# Side-chain changes in a minibinder against phosphopantetheine adenylyltransferase

The target was phosphopantetheine adenylyltransferase from Euryarchaeota.

Target sequence: MKVIASGTFDRLHEGHKHFLMSAFNLGHVYIGLTSDTMIKNKEYSDSIQNYEDRKDKLIQYLSSENKNIGDDYQIIKIDDRLGFAVESMDADAIVVTSDNIMAAEEINDARAEYGLYPLNIIKVELILKDNKKISSTDLRREEKD

Starting binder: MRRIYESVEEAREAMVEAARGRISEEKYAIYVDAVARGRGGFIPPELDEETARLIREAIARMQ

Computed backbone of the complex, before any changes:
């Protein structure tokens, strides 16, 4: 299966790692990595690592898990979510969490407008820390404290 | 028309089911074993190209 897994992946934590490894259990992964332009509206956006730093750290982590770029996955820069959805024509599915399933539905609406088959939506359970979801926003906030 | 899978395991089970009856029982058993070993995201190299094509086609049509 060819699977989309998208995110900012700023300051990789156990939630990101679980999400990515779950996608790799399904097959070849198209990793959609958000551009710096797309993240400017996120909470604490000034503390978000730039795209090249996020990409380099992502590649380094995946290499430590024996995942090779070009073989096991590709990285696709996301400047426009809807343009990305159309350009990923040969993907079979998208992995989501409960927090971003609505974004996957928007992608499928855009694909339908272009006559593309919809993606299967595959939910990945979030890793809980003390019965609380882990998020990159929380980690960025904690770093500034 | 769109299938939402509640887990990776549910999606892997659907991949196996989508291939049922599309290929010979012998080749299907090889595919099911690969999925059970956590290799279900990749078509087993033991399968011929025609079988691999039929599995990929079945996966592309999952609902």
């Amino acid at each position: 299966m060819k699977v989309i897994a998208s995110g900012t992946f700023d300051r990789l934590h156990e939630g990101h790692k679980h999400f990515l490894m779950s996608a790799f259990n399904l097959g070849h992964v198209y990793i959609g990595l958000t551009s710096d332009t797309m993240i400017k509206n996120k909470e604490y956006s000034d503390s978000i690592q730039n795209y090249e730093d996020r990409k380099d750290k992502l590649i380094q982590y995946l290499s430590s898990e024996n995942k090779n770029i070009g073989d096991d996955y590709q990285i696709i820069k996301i400047d426009d979510r809807l343009g990305f959805a159309v350009e990923s024509m040969d993907a079979d599915a998208i992995v989501v969490t409960s927090d971003n399933i609505m974004a996957a539905e928007e992608i499928n609406d855009a694909r339908a407008e272009y006559g593309l088959y919809p993606l299967n939506i595959i939910k990945v359970e979030l890793i809980l820390k003390d019965n609380k979801k882990i998020s990159s926003t929380d980690l960025r906030r904690e770093e500034k404290d | 028309m769109r299938r939402i899978y509640e887990s990776v395991e549910e999606a892997r089970e659907a991949m196996v089911e989508a291939a049922r009856g599309r290929i010979s029982e012998e080749k299907y058993a090889i595919y099911v074993d690969a999925v059970a070993r956590g290799r279900g995201g990749f078509i087993p190299p033991e399968l011929d190209e025609e079988t691999a094509r039929l599995i990929r086609e079945a996966i592309a049509r999952m609902q």

All structures and binding effects here came from computation, and none was measured.

## Step 1: S7M

With the starting design as the reference, the predicted outcome for S7M was a loss. Binder S7, in the loop before helix 1, only grazed target I122 and K123. The methionine variant could not be placed reliably on the target, so contacts did not explain the result.

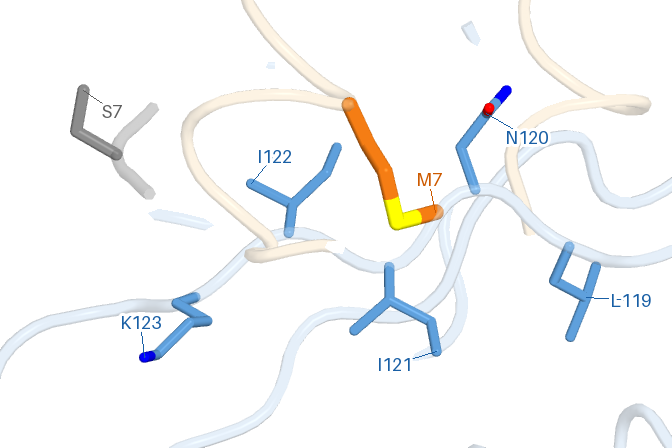
S7M laid onto the earlier pose beside target L119 to K123, with the old side chain gray, the new one orange and target residues blue. Here and below, any dashes link polar atoms that lie close in one sampled model; the discussion ignores those that don't recur across predictions.

## Step 2: R37K/G41P

As for R37K/G41P, the binder was predicted to hold the target more loosely. Binder R37 in helix 2 had no lasting contact, while loop residue G41 made a backbone hydrogen bond with target M1. No dependable pose emerged. Proline lacks an amide hydrogen and restricts the backbone, making it the likelier culprit, but neither change was tested alone.

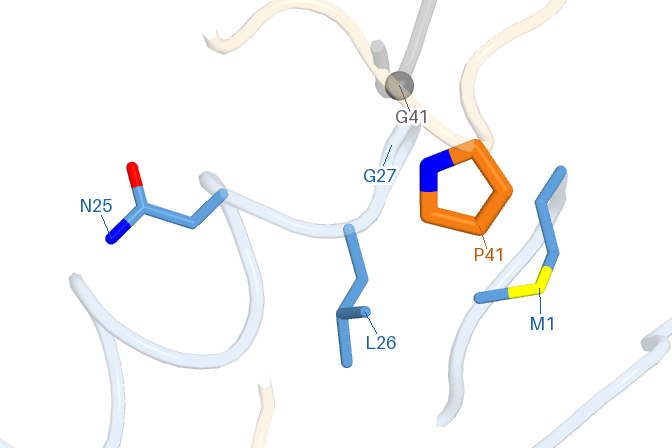
G41P with target M1, N25, L26 and G27.

## Step 3: I59Y

Taken on its own, I59Y appeared to favor binding in the model, and it became the reference. In helix 3, tyrosine kept the isoleucine's packing against target M1 and D92, and its backbone gained a hydrogen bond to target N120. Binder M62 also came to rest on N120. A ring with a polar tip may suit this mixed methionine and aspartate surface.

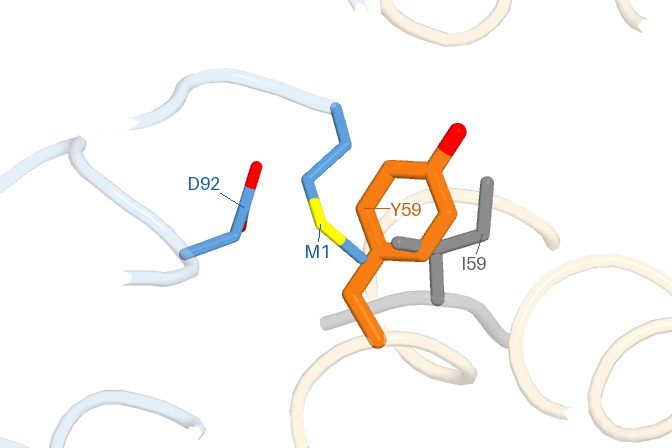
I59Y beside target M1 and D92.

## Step 4: R12K

The predicted call on R12K was enhanced binding, and it was carried forward with I59Y. Arginine in helix 1 had only brushed target N25 and L26, whereas lysine hydrogen-bonded to N25. The charge was unchanged, so the shorter side chain perhaps placed its donor better. Binder V8 also gained packing on N25, and binder Y59 a hydrogen bond to the backbone of target M1.

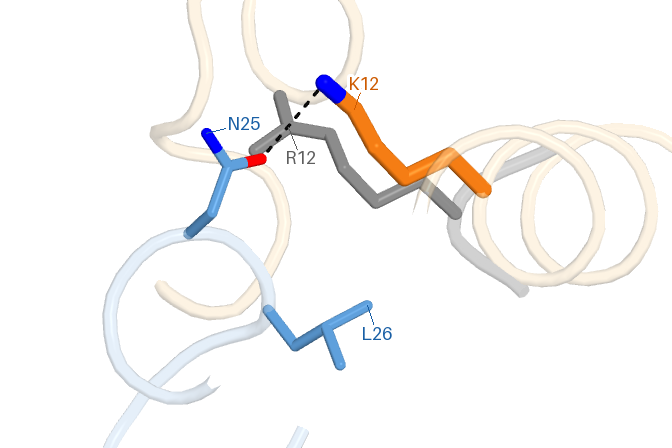
R12K beside target N25 and L26.

## Step 5: V8I/K12S

In the presence of V8I/K12S, modelled binding appeared greatly diminished. In helix 1, V8 had rested against target S22, N25 and L26, while K12 bonded to N25. The variant had no trustworthy pose. Isoleucine may have crowded the patch, and serine may have been too short to reach N25, but their effects could not be separated.

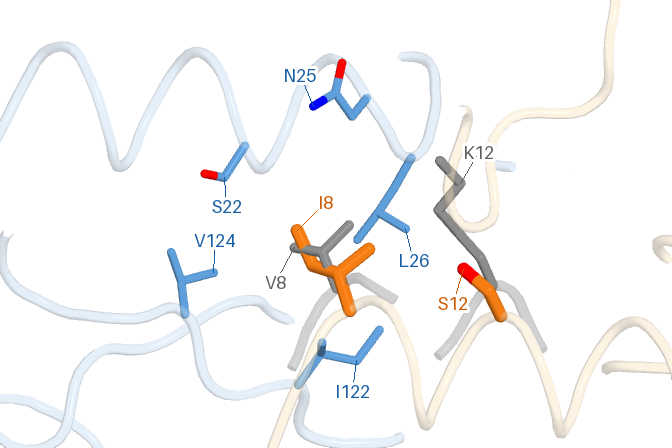
V8I/K12S with target S22, N25, L26, I122 and V124.

## Step 6: Y59H/M62Y

Introduced into the reference, Y59H/M62Y was a predicted setback. Binder Y59 had packed against target M1 and D92 and bonded to the M1 backbone, while M62, in the C-terminal loop, also leaned on M1. Neither replacement held a steady contact, so either could have contributed.

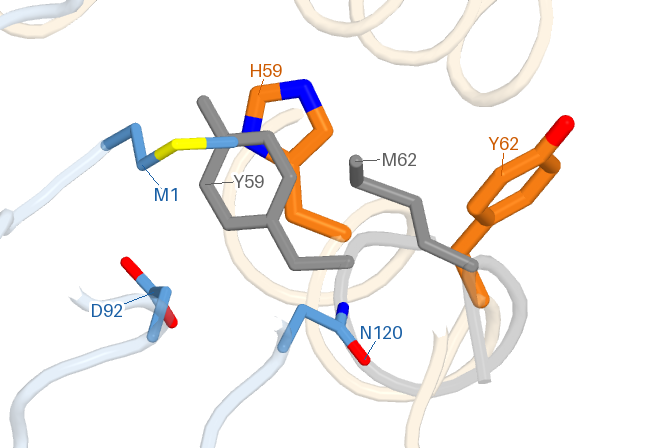
Y59H/M62Y with target M1, D92 and N120.

## Step 7: V8N

Against the reference, the computed outcome for V8N was a large loss, with no reliable placement on the target. Valine had offered a compact nonpolar surface to target S22, N25 and L26. Asparagine is similar in size, but its amide is costly to bury without hydrogen-bond partners, which may explain the loss.

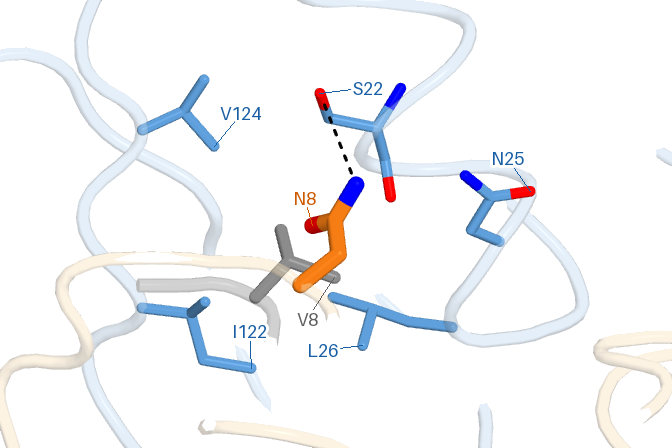
V8N among target S22, N25, L26, I122 and V124.

## Step 8: M62R

With M62R, the binder was expected to bind more loosely. Methionine had lain against target M1, and arginine found no stable partner. Binder F42 also lost its packing on target G27, although the backbone of binder R3 gained a hydrogen bond to target N120. A charged group was probably a poor substitute in a contact between two methionines.

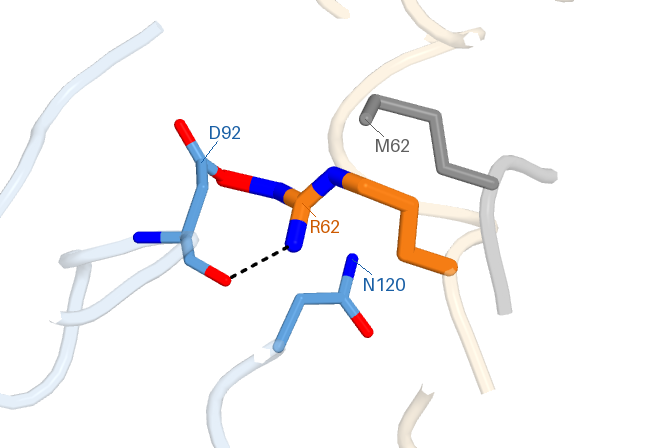
M62R near target D92 and N120, with the old binder laid onto the new pose.

## Step 9: M15E/G41F

Taken as a pair, M15E/G41F appeared to strongly disfavor binding in the model. In helix 1, E15 kept the packing on target M1 and added a hydrogen bond to its backbone. F41 traded glycine's backbone bonds with target M1 and L26 for packing on M1, K2 and H28.

Binder R3 and K12 gained contacts with target N120 and N25, respectively. However, binder F42 left target G27, Y59 lost its bond to target M1, and M62 lost its packing there. The new contacts apparently did not repay those displaced, though the blame could not be divided here.

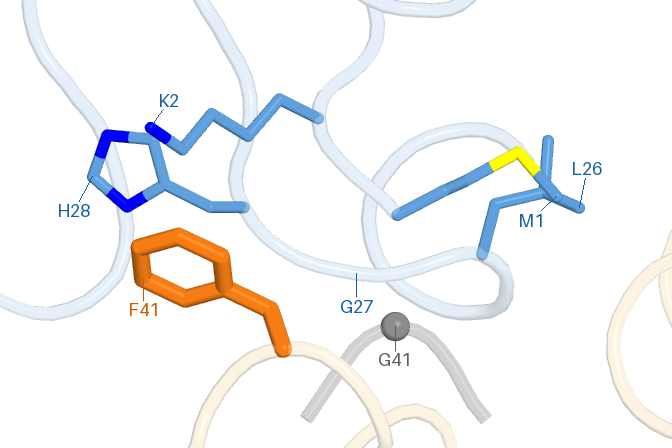
G41F with target M1, K2, L26, G27 and H28.

## Step 10: S7E

For S7E, the predicted call was sharply reduced binding. Serine's light touch on target I122 and K123 explained little, and the variant gave no convincing pose. Since methionine also hurt, serine may have mattered to the binder's own shape, perhaps by capping the start of helix 1.

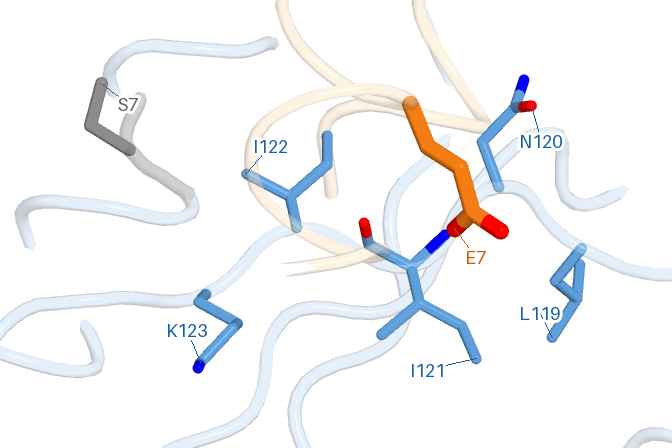
S7E laid onto the earlier pose beside target L119 to K123.

## Step 11: G38L/G40W

With G38L/G40W present, computed binding appeared much weaker. Both loop glycines had skimmed the target, G38 at F24 and N25, and G40 at M1, N25 and L26. The variant could not be positioned with confidence. Bulky side chains may have lacked room, or the turn may have needed glycine's flexibility at one or both positions.

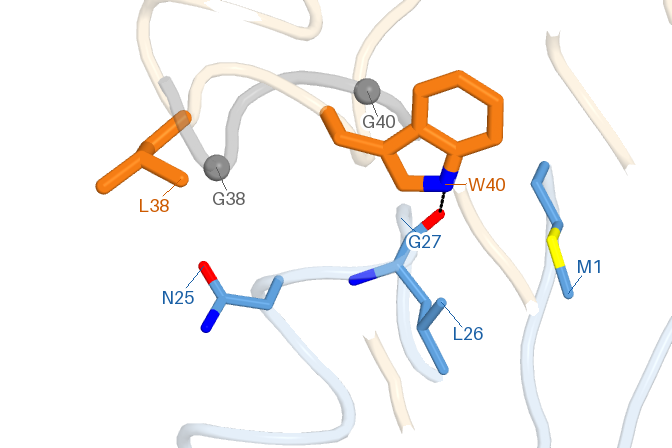
G38L/G40W with target M1, N25, L26 and G27.

## Step 12: Y5F/F42Q

Introduced together, Y5F/F42Q was a predicted improvement, and both changes joined R12K/I59Y in the reference. In the N-terminal loop, F5 kept the tyrosine's packing on target N120 and I122 and its backbone bonds with I121 and K123. In the loop after helix 2, Q42 kept the contact with target G27 and also reached H28. Binder G41 gained a backbone bond with target N25. The visible gains lay around Q42, but neither change was isolated.

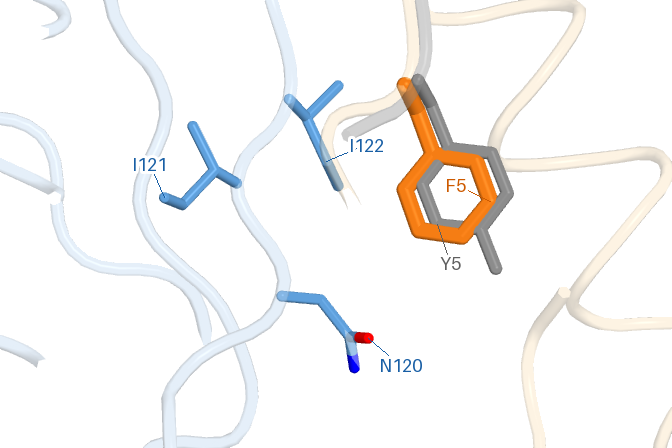
Y5F beside target N120, I121 and I122.

## Step 13: G41F

Compared with the new reference, G41F was a large predicted loss. Glycine's backbone bonds with target M1 and N25 disappeared. The ring settled on target G27, and binder Q42 lost its own contact there. G41F was thus harmful without M15E, probably because a residue with no side chain let the two backbones approach closely.

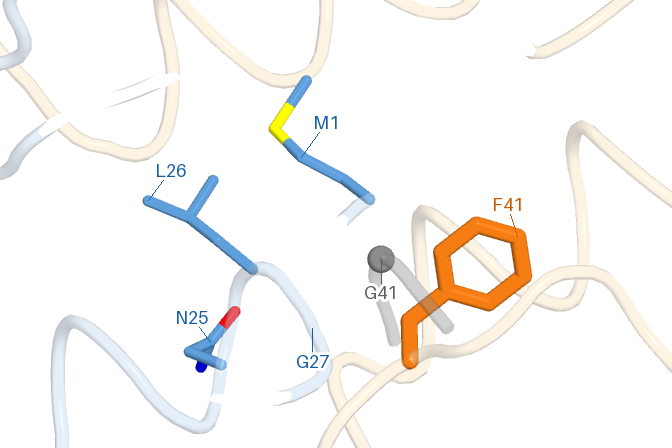
G41F with target M1, N25, L26 and G27.

## Step 14: F5L

As for F5L, the model had it binding more loosely. Leucine retained the backbone bonds with target I121 and K123 and the packing on I122, but no longer covered N120. Binder E6 also lost packing on K123. Binder R56 gained a bond to the backbone of target D90 but pressed against target K2, another positive charge. Reduced coverage and repulsion may both have counted.

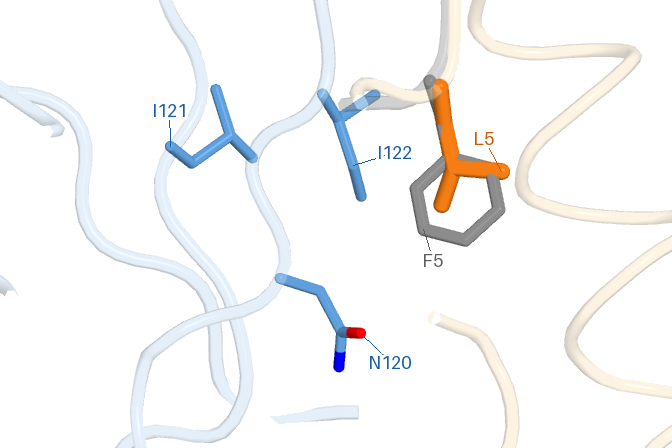
F5L beside target N120, I121 and I122.

## Step 15: M62R

Taken alone on this reference, M62R appeared to strongly disfavor modelled binding. Methionine had packed against both target M1 and N120, whereas arginine merely grazed N120. Binder G41 also lost its backbone bond with target N25. The penalty exceeded that in step 8, possibly because methionine now had more contact to lose.

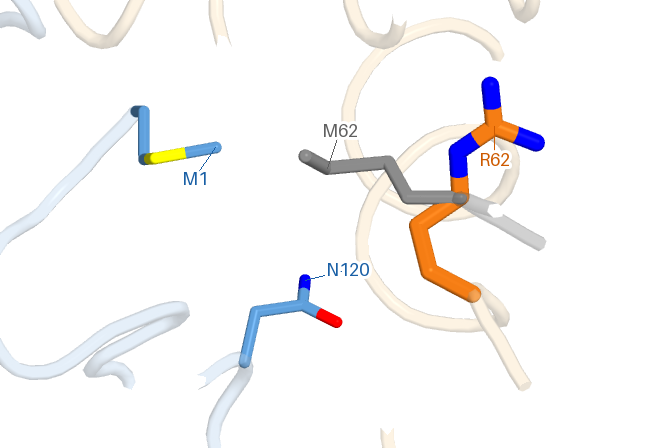
M62R beside target M1 and N120.

## Step 16: Y59F

The predicted call on Y59F was greatly reduced binding. Phenylalanine contacted target M1 and N120 but lost the hydrogen bond to the M1 backbone and the packing on D92. Binder Q42 left target H28, M62 left target M1, and G41 switched its bond from target N25 to L26. Binder R56 also met the like charge of target K2. The tyrosine hydroxyl seemed to help align the wider interface.

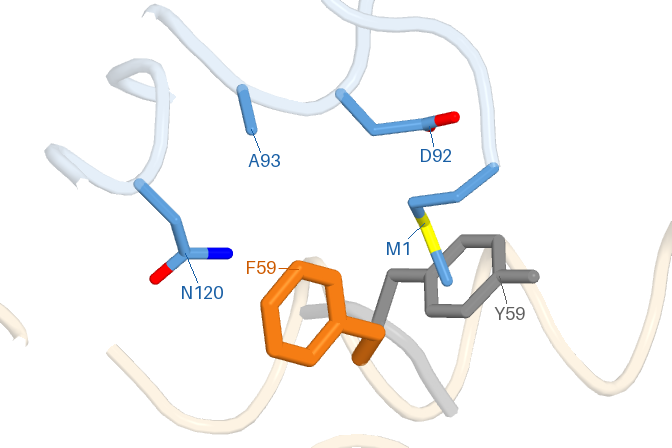
Y59F with target M1, D92, A93 and N120.

## Step 17: K12L

In the presence of K12L, predicted binding appeared diminished. Leucine exchanged the hydrogen bond to target N25 for packing on L26. Binder V8 lost contact with N25, and Q42 with target H28. A well-placed donor was apparently worth more here than extra nonpolar surface.

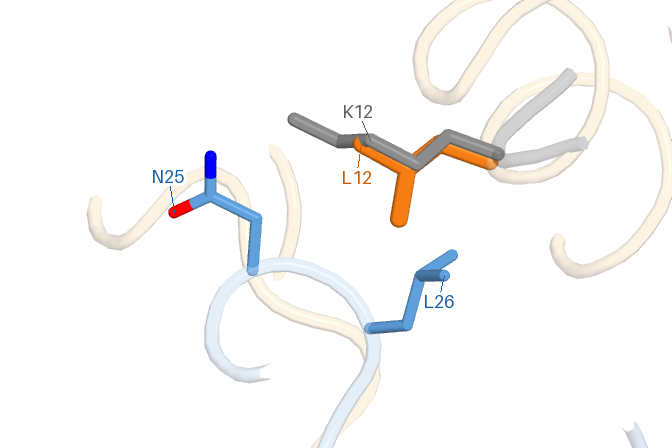
K12L beside target N25 and L26.

## Step 18: M62G

Introduced into the reference, M62G was a major computed setback. Removing the side chain erased its packing on target M1 and N120. Also lost were the bonds from binder G41 to target N25 and from Y59 to target M1, and Q42's contact with target G27. Although next to last in the chain, M62 seemed to brace contacts well beyond its own.

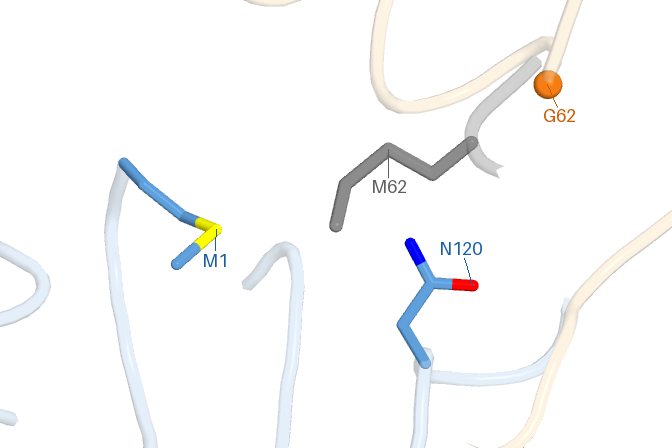
M62G beside target M1 and N120.

## Step 19: F5W

Relative to the reference, the predicted outcome for F5W was a loss. Tryptophan kept the backbone bonds with target I121 and K123 and still rested on I122, but replaced packing on N120 with a hydrogen bond. Binder G41 lost its bond with target N25. Together with F5L, this suggested that a six-membered ring fitted better than a smaller or larger group.

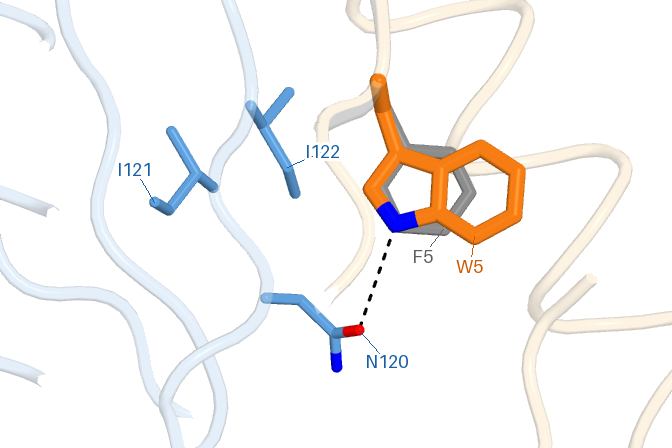
F5W beside target N120, I121 and I122.

## The resulting design: Y5F/R12K/F42Q/I59Y

The best design was the reference from step 12, which had a confidently modelled interface and was predicted to bind far better than the start.

Final binder: MRRIFESVEEAKEAMVEAARGRISEEKYAIYVDAVARGRGGQIPPELDEETARLIREAYARMQ

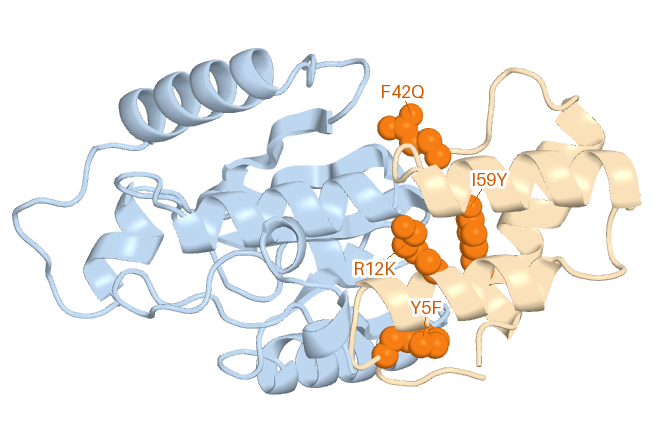
The final complex, with the target pale blue, the binder pale orange and side chains that differ from the start as orange spheres.

## What the predictions favored

Around target M1, D92 and N120, the predictions favored tyrosine at binder position 59, offering both a ring and a hydroxyl, and a flexible nonpolar methionine at 62. Binder M15 added packing on target M1.

Along target N120 to K123, they favored backbone pairing and a six-membered aromatic ring at binder position 5. Packing from binder I4 and A11 and a salt bridge from E6 to target K123 completed this patch, though those positions were never varied.

Across target S22 to H28, they favored a compact nonpolar valine at binder position 8, a lysine donor at 12 and glycine at 41 for backbone bonding. Glutamine at 42 was supported only in combination with Y5F.

The predictions argued against methionine or glutamate at 7, asparagine at 8, leucine at 12, leucine or tryptophan at 5, bulk in the glycine-rich loop, loss of the hydroxyl at 59, and arginine or glycine at 62. Several disfavored changes made new contacts while disturbing others, so each gain had to be weighed against the rest of the interface.